# Reading a nanobody interface on LolB, one substitution at a time

The target is LolB from *Hydrogenophilus*, an outer-membrane lipoprotein that helps insert other lipoproteins into that membrane. The binder is a nanobody, a single antibody domain that grips mainly with three loops: CDR1, CDR2 and CDR3. Nothing here was measured at the bench: the structures are computed, and each effect was called from how a structure prediction model scored the interface. Whether any of these designs really binds is unknown.

Target sequence: MNRQGSDRLGTSLFGLTRLRLAWAVRVRWRVALLGLLATGIAGCSSFPSPPPRRVDSTSPASVAAIPVRFYVEGRFAAQHEAEGISGRFVWQRTAPHQETWQLISPTGNEVAQLTVTGHDATLTVPGQPSRTAPNPETLVEPLLGFALPPWTTWRAALWGWRPVDTNPPAVEPVAHESTHALGWTWRWSDRDPNGWPRRIEISRGDTRLILVVETRQGSES

Starting design: QVQLQESGGGLVQAGDSLRLSCAASGRTIRDYSMGWFRQAPGKEREFVAASALLDYYADSVKGRFTISRNNAKNTVYLQMNSLKPEDTAVYYCVAADIFDNGGVRYPDEYEYWGQGTQVTVSS

Residues are numbered sequentially along each chain, not by an antibody scheme.

## The starting design and how it sat

The starting nanobody lay against neighboring target strands, reaching residues 75–79, 84–86 and 207–212. Two nonpolar side chains formed the center. F99 in CDR3 packed against target R75, F76, A77, I210 and V212, while its backbone hydrogen-bonded to S86. L53 in CDR2 covered A77, A78, Q79, R208 and I210. Beside them, L54 rested on D206, and Y56 combined ring packing with hydrogen bonds.

Charge framed this patch. The binder's D97 and D100 formed salt bridges with target R75, and its D31 paired with R199. The binder's R30 paired with D190 and hydrogen-bonded to S189, but also sat close to R199, a like charge.

Each candidate below was built on the best design so far, and its substitutions were kept only if the whole candidate was predicted to be better.

## 1. Y56→R/F99→N/G103→L

This candidate changed CDR2 once and CDR3 twice. Y56 packed on target Q79, E81 and A82, and hydrogen-bonded to Q79 and to the backbone of E81. F99 filled the central nonpolar patch, and G103 only grazed R26.

Honestly, the Y56→R/F99→N/G103→L mutant looks like a big step backward in the predictions. The model found no placement it trusted, so there are no new contacts to read. One likely factor is that asparagine, small and polar, cannot replace the aromatic surface of F99. The starting design remained the best.

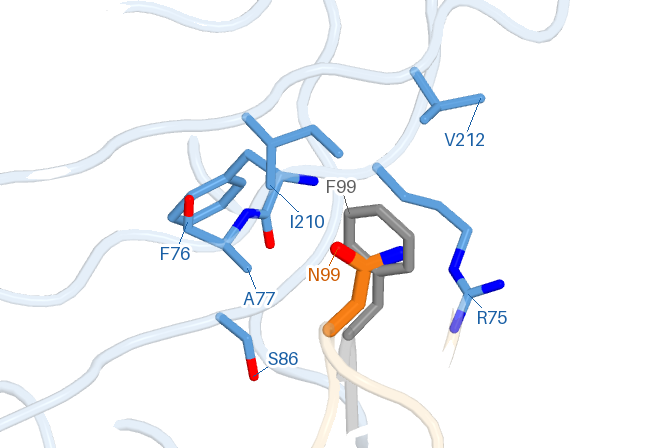
F99→N laid onto the earlier design's pose, with the old side chain in gray, the new one in orange and target residues R75, F76, A77, S86, I210 and V212 in blue. Only one of the repeated predictions is pictured each time, with dashes for its possible hydrogen bonds; the text goes by what most predictions agree on, which may be fewer bonds.

## 2. A52→Y/L53→Q/Y56→V

All three substitutions fell in CDR2. A52 made only slight contact with target Q79. L53 packed across A77, A78, Q79, R208 and I210, and Y56 held Q79, E81 and A82.

Computed for A52→Y/L53→Q/Y56→V: much weaker binding to the target. Again, no reliable pose emerged. Glutamine probably suits the nonpolar part of L53's site poorly, though the other two changes may have contributed. None was carried forward.

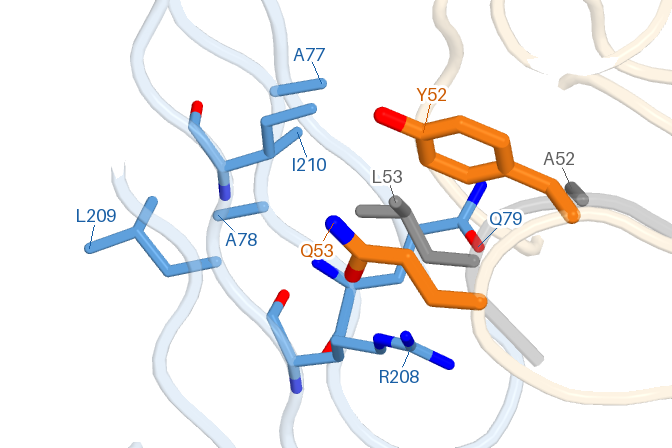
L53→Q and A52→Y laid onto the earlier design's pose, near target residues A77, A78, Q79, R208, L209 and I210.

## 3. R30→N/G102→W

Here one substitution was in CDR1 and the other in CDR3. The binder's R30 paired with target D190, hydrogen-bonded to S189 and packed on R199 despite the like charge. G102, with no side chain to offer, brushed R26 and G84.

Here's my read on R30→N/G102→W: probably a loss in predicted affinity, though not among the large ones. The model could not settle the complex. Asparagine carries no charge to pair with D190, and tryptophan adds much bulk where there was none; either could matter. The best design so far did not change.

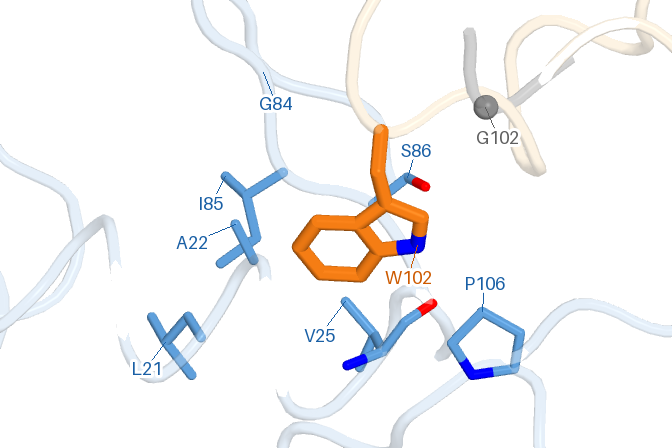
G102→W, with target residues L21, A22, V25, G84, I85, S86 and P106.

## 4. Y56→V/F99→Q/Y106→W

Y56 and F99 still had the contacts described above: the first on target Q79, E81 and A82, the second in the central patch. Y106, late in CDR3, touched R26 only lightly.

The Y56→V/F99→Q/Y106→W variant — drop; it is predicted to bind the target far worse. Its placement was too uncertain to interpret. Two aromatic rings that packed on the target were gone, replaced by a smaller aliphatic group and a polar chain, which plausibly weakened the packing. The starting design stayed in place.

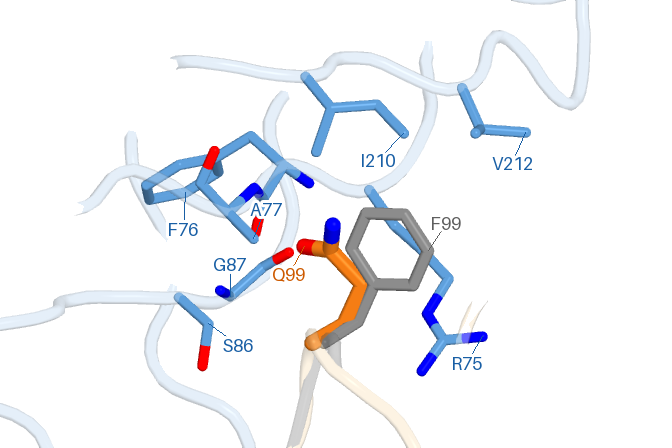
F99→Q laid onto the earlier design's pose, with target residues R75, F76, A77, S86, G87, I210 and V212.

## 5. L53→Y/Y56→S/G102→L

Two CDR2 residues and one CDR3 glycine changed. L53 covered target A77, A78, Q79, R208 and I210; Y56 packed and hydrogen-bonded around Q79 and E81; G102 grazed R26 and G84.

Honestly, the L53→Y/Y56→S/G102→L mutant looks like a large step backward, as modelled. No dependable contacts could be assigned. Serine has no ring with which to replace Y56's packing, while tyrosine is bulkier than leucine and brings a polar hydroxyl. Which change hurt most cannot be separated, and none was kept.

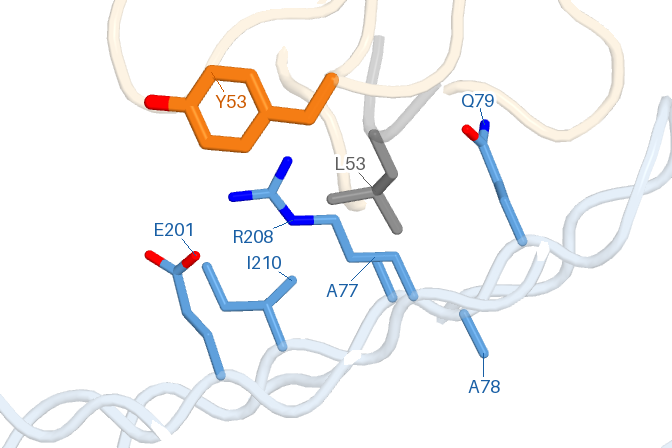
L53→Y laid onto the earlier design's pose, near target residues A77, A78, Q79, E201, R208 and I210.

## 6. A52→K/D97→S

A52 in CDR2 lightly touched target Q79. D97 in CDR3 formed a salt bridge with R75.

Computed for A52→K/D97→S: weaker binding to the target, a plain drop rather than a large one. The predicted pose was not firm enough to show replacements. Serine is uncharged, so it could not have kept the salt bridge with R75, a reasonable but unisolated explanation. Both positions stayed as they were.

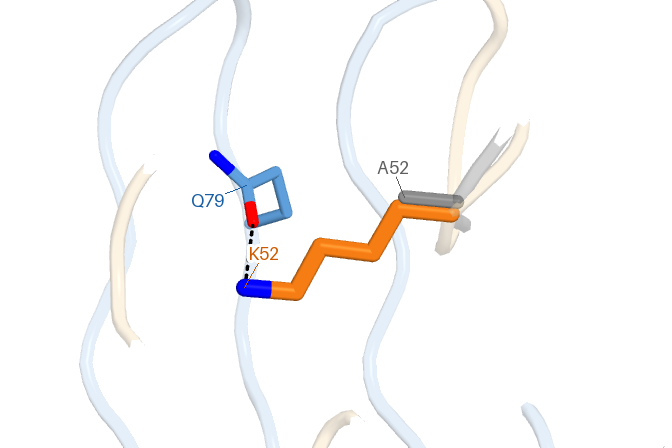
A52→K, with target residue Q79.

## 7. D97→E/F99→M

Both substitutions were conservative on paper. D97→E kept the negative charge that paired with target R75, and F99→M kept a nonpolar side chain over R75, F76, A77, I210 and V212.

Here's my read on D97→E/F99→M: probably a large loss in predicted affinity. The model gave no trustworthy arrangement. Methionine is nonpolar but not aromatic, so the ring at 99 may matter beyond simple greasiness; glutamate's extra length is another possibility. Neither was carried forward.

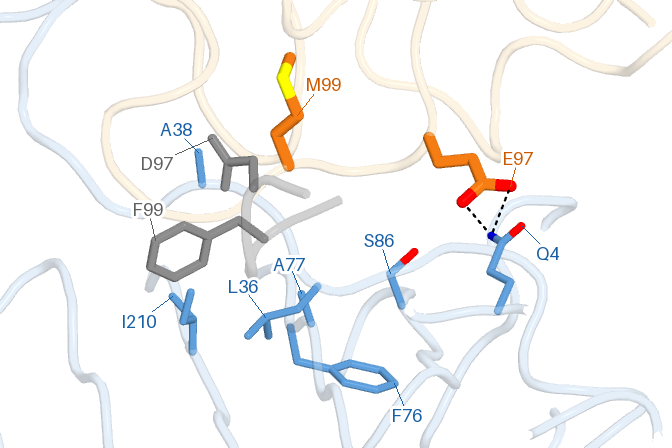
F99→M and D97→E, with target residues Q4, L36, A38, F76, A77, S86 and I210.

## 8. F99→Q/G103→S

F99→Q returned, this time beside a small change at G103, which only skimmed target R26. F99 still occupied the central patch.

The F99→Q/G103→S variant — drop; it is expected to bind the target far worse. No clear pose came out. Glutamine's polarity fits the nonpolar portion of this site poorly, which is the likelier reason, although G103→S was not tested alone. The starting design was still the best.

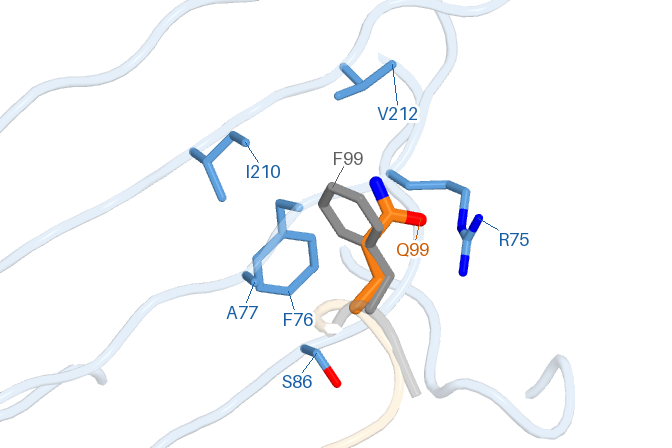
F99→Q laid onto the earlier design's pose, with target residues R75, F76, A77, S86, I210 and V212.

## 9. Y56→F/A96→L/N101→Q

Y56→F removed only a hydroxyl, from a residue that packed on target Q79, E81 and A82 and hydrogen-bonded to Q79 and E81's backbone. In CDR3, A96 had no steady target contact and N101 barely met S86.

Honestly, the Y56→F/A96→L/N101→Q mutant looks like a large improvement, by prediction. F56 still packed on E81 and A82, without the old hydrogen bonds. Q101 gained a backbone hydrogen bond to S86, L96 still touched nothing steadily, and L54 now packed on Q79. The whole pose shifted, so no single substitution can take the credit; Y56's hydroxyl, at least, seems dispensable here. All three changes were carried forward.

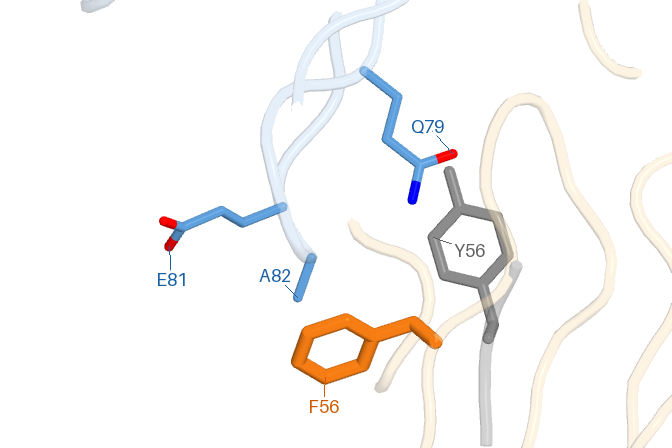
Y56→F, with target residues Q79, E81 and A82.

## 10. R30→S/F56→Q/Q101→F

In the new best design, the binder's R30 packed on target R199 despite their like charges. F56 packed on E81 and A82, and Q101's backbone hydrogen-bonded to S86.

Computed for R30→S/F56→Q/Q101→F: much weaker binding to the target. F101 packed on A77, Q79, G84 and I85, but S30 and Q56 scarcely met R199 and Q79. The pose moved: D31 paired with R198 and L54 packed on E81, while L53 and L54 lost backbone hydrogen bonds to Q79, and L54 left R208. The new aromatic contacts apparently did not make up for those losses. None of the three was kept.

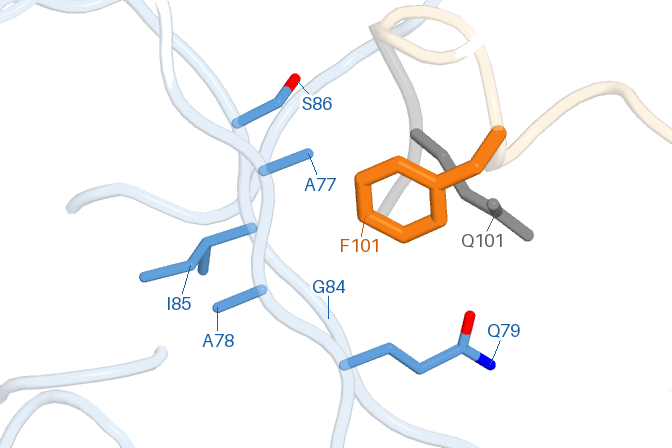
Q101→F, with target residues A77, A78, Q79, G84, I85 and S86.

## 11. G103→R/P107→K

Both positions lie in CDR3. G103 now skirted target A82 and G84, and P107 had no steady contact.

Here's my read on G103→R/P107→K: probably a large loss in predicted affinity. The model did not commit to a pose. Arginine puts a long, charged chain where glycine had none, which may be hard to accommodate; P107's lack of contacts offers no further explanation. The best design so far kept both original residues.

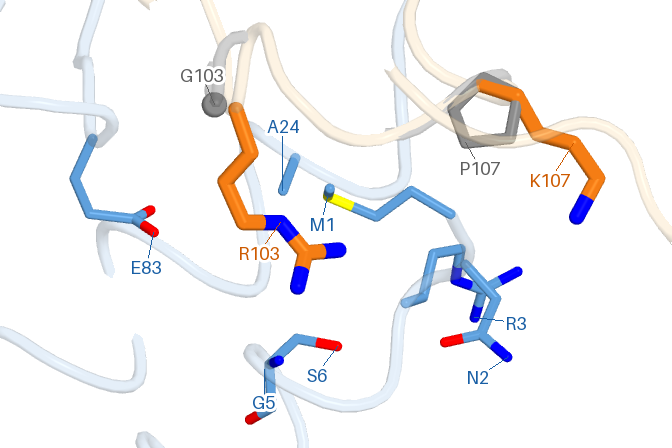
G103→R and P107→K laid onto the earlier design's pose, with target residues M1, N2, R3, G5, S6, A24 and E83.

## 12. L54→Y/E111→L

L54 in CDR2 had become well engaged, packing on target Q79, D206, T207 and R208 with a backbone hydrogen bond to Q79. E111, at the end of CDR3, had no steady contact.

The L54→Y/E111→L variant — drop; it is modelled as binding the target far worse. No convincing placement was found. Tyrosine's greater size may not suit the space leucine occupied, but losing E111's negative charge cannot be ruled out. Both substitutions were set aside.

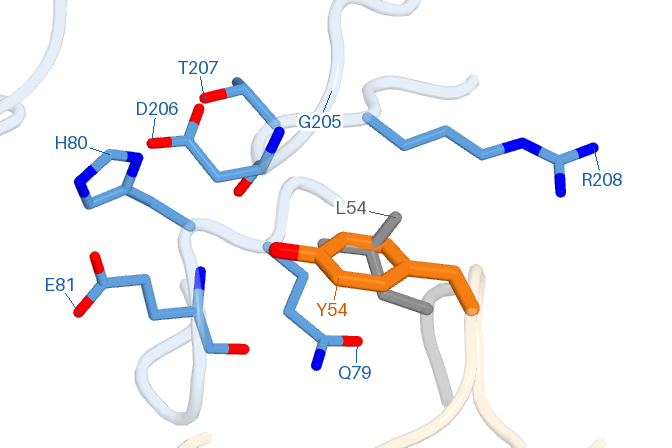
L54→Y laid onto the earlier design's pose, near target residues Q79, H80, E81, G205, D206, T207 and R208.

## 13. D97→F/R105→K

After the earlier shift in pose, D97 no longer had a steady target contact. R105, also in CDR3, packed on target A82 and formed a salt bridge with E83.

Honestly, the D97→F/R105→K mutant looks like an improvement in the predictions, a plain one. F97 now packed on L33, and K105 kept A82 but not the salt bridge. The pose shifted again. A nonpolar ring meeting a nonpolar leucine is a sensible source of gain, though the pair was never separated. Both substitutions were carried forward.

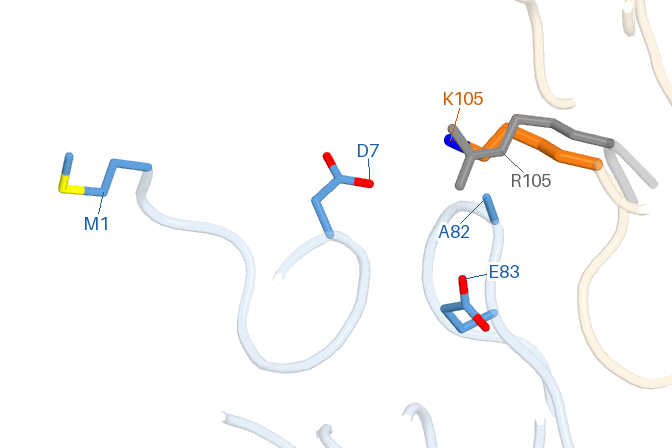
R105→K, with target residues M1, D7, A82 and E83.

## 14. R30→L/F99→L/Y106→F

The binder's R30 remained near target R199. F99 still packed on R75, F76, A77, I210 and V212, with its backbone bonded to S86, and Y106 now hydrogen-bonded to E83.

Computed for R30→L/F99→L/Y106→F: much weaker binding to the target. L99 kept only R75 and V212, while L30 and F106 had no steady contacts. As the pose moved, D100 regained its salt bridge with R75, but D31 lost R199 and Q101 lost a hydrogen bond to Q79. Leucine's lack of an aromatic ring probably contributed to the thinner central packing. The best design so far stood.

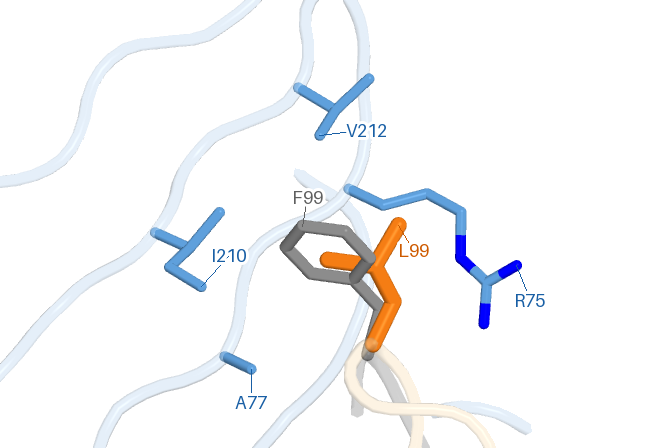
F99→L, with the old binder laid onto the new pose and target residues R75, A77, I210 and V212.

## The best design overall

The best design was the one from candidate 13. It carried Y56→F, A96→L, D97→F, N101→Q and R105→K, and was predicted to bind far better than the starting design, with a confidently modelled interface.

Final design: QVQLQESGGGLVQAGDSLRLSCAASGRTIRDYSMGWFRQAPGKEREFVAASALLDFYADSVKGRFTISRNNAKNTVYLQMNSLKPEDTAVYYCVALFIFDQGGVKYPDEYEYWGQGTQVTVSS

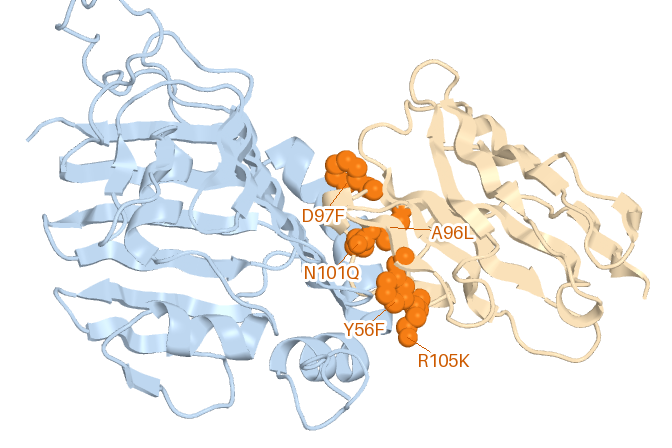
The whole final complex, with the target in pale blue, the binder in pale orange and the side chains that differ from the start as orange spheres.

## What this target wants from a binder

The predictions favor a nonpolar center with an aromatic ring at 99. Asparagine, glutamine, methionine and leucine there all appeared in candidates with large predicted losses, though always alongside other changes. Leucine is favored at 53, where glutamine and tyrosine fared badly in company, and at 54, where only tyrosine was tried.

Position 56 seems to want an aromatic ring more than a hydroxyl: phenylalanine was in the large gain, whereas arginine, valine, serine and glutamine were all in losing candidates. At 97, phenylalanine against target L33 is favored in the shifted pose; serine and glutamate failed in the original one, alongside other changes.

Around this center, the target offers arginines. In the final model, the binder's D31 paired with target R199, E109 with R26 and E111 with R30, so keeping these acids is sensible, though D31 and E109 were never varied. Y106 hydrogen-bonded to E83, and Q101 bonded to Q79 and, through its backbone, to S86.

The predictions give no support for adding side chains at G102 or G103, or for replacing the binder's R30, despite its awkward closeness to R199. Above all, they advise against putting polar residues into the patch held by L53 and F99. Because substitutions were tested in groups, these remain leanings, not proofs.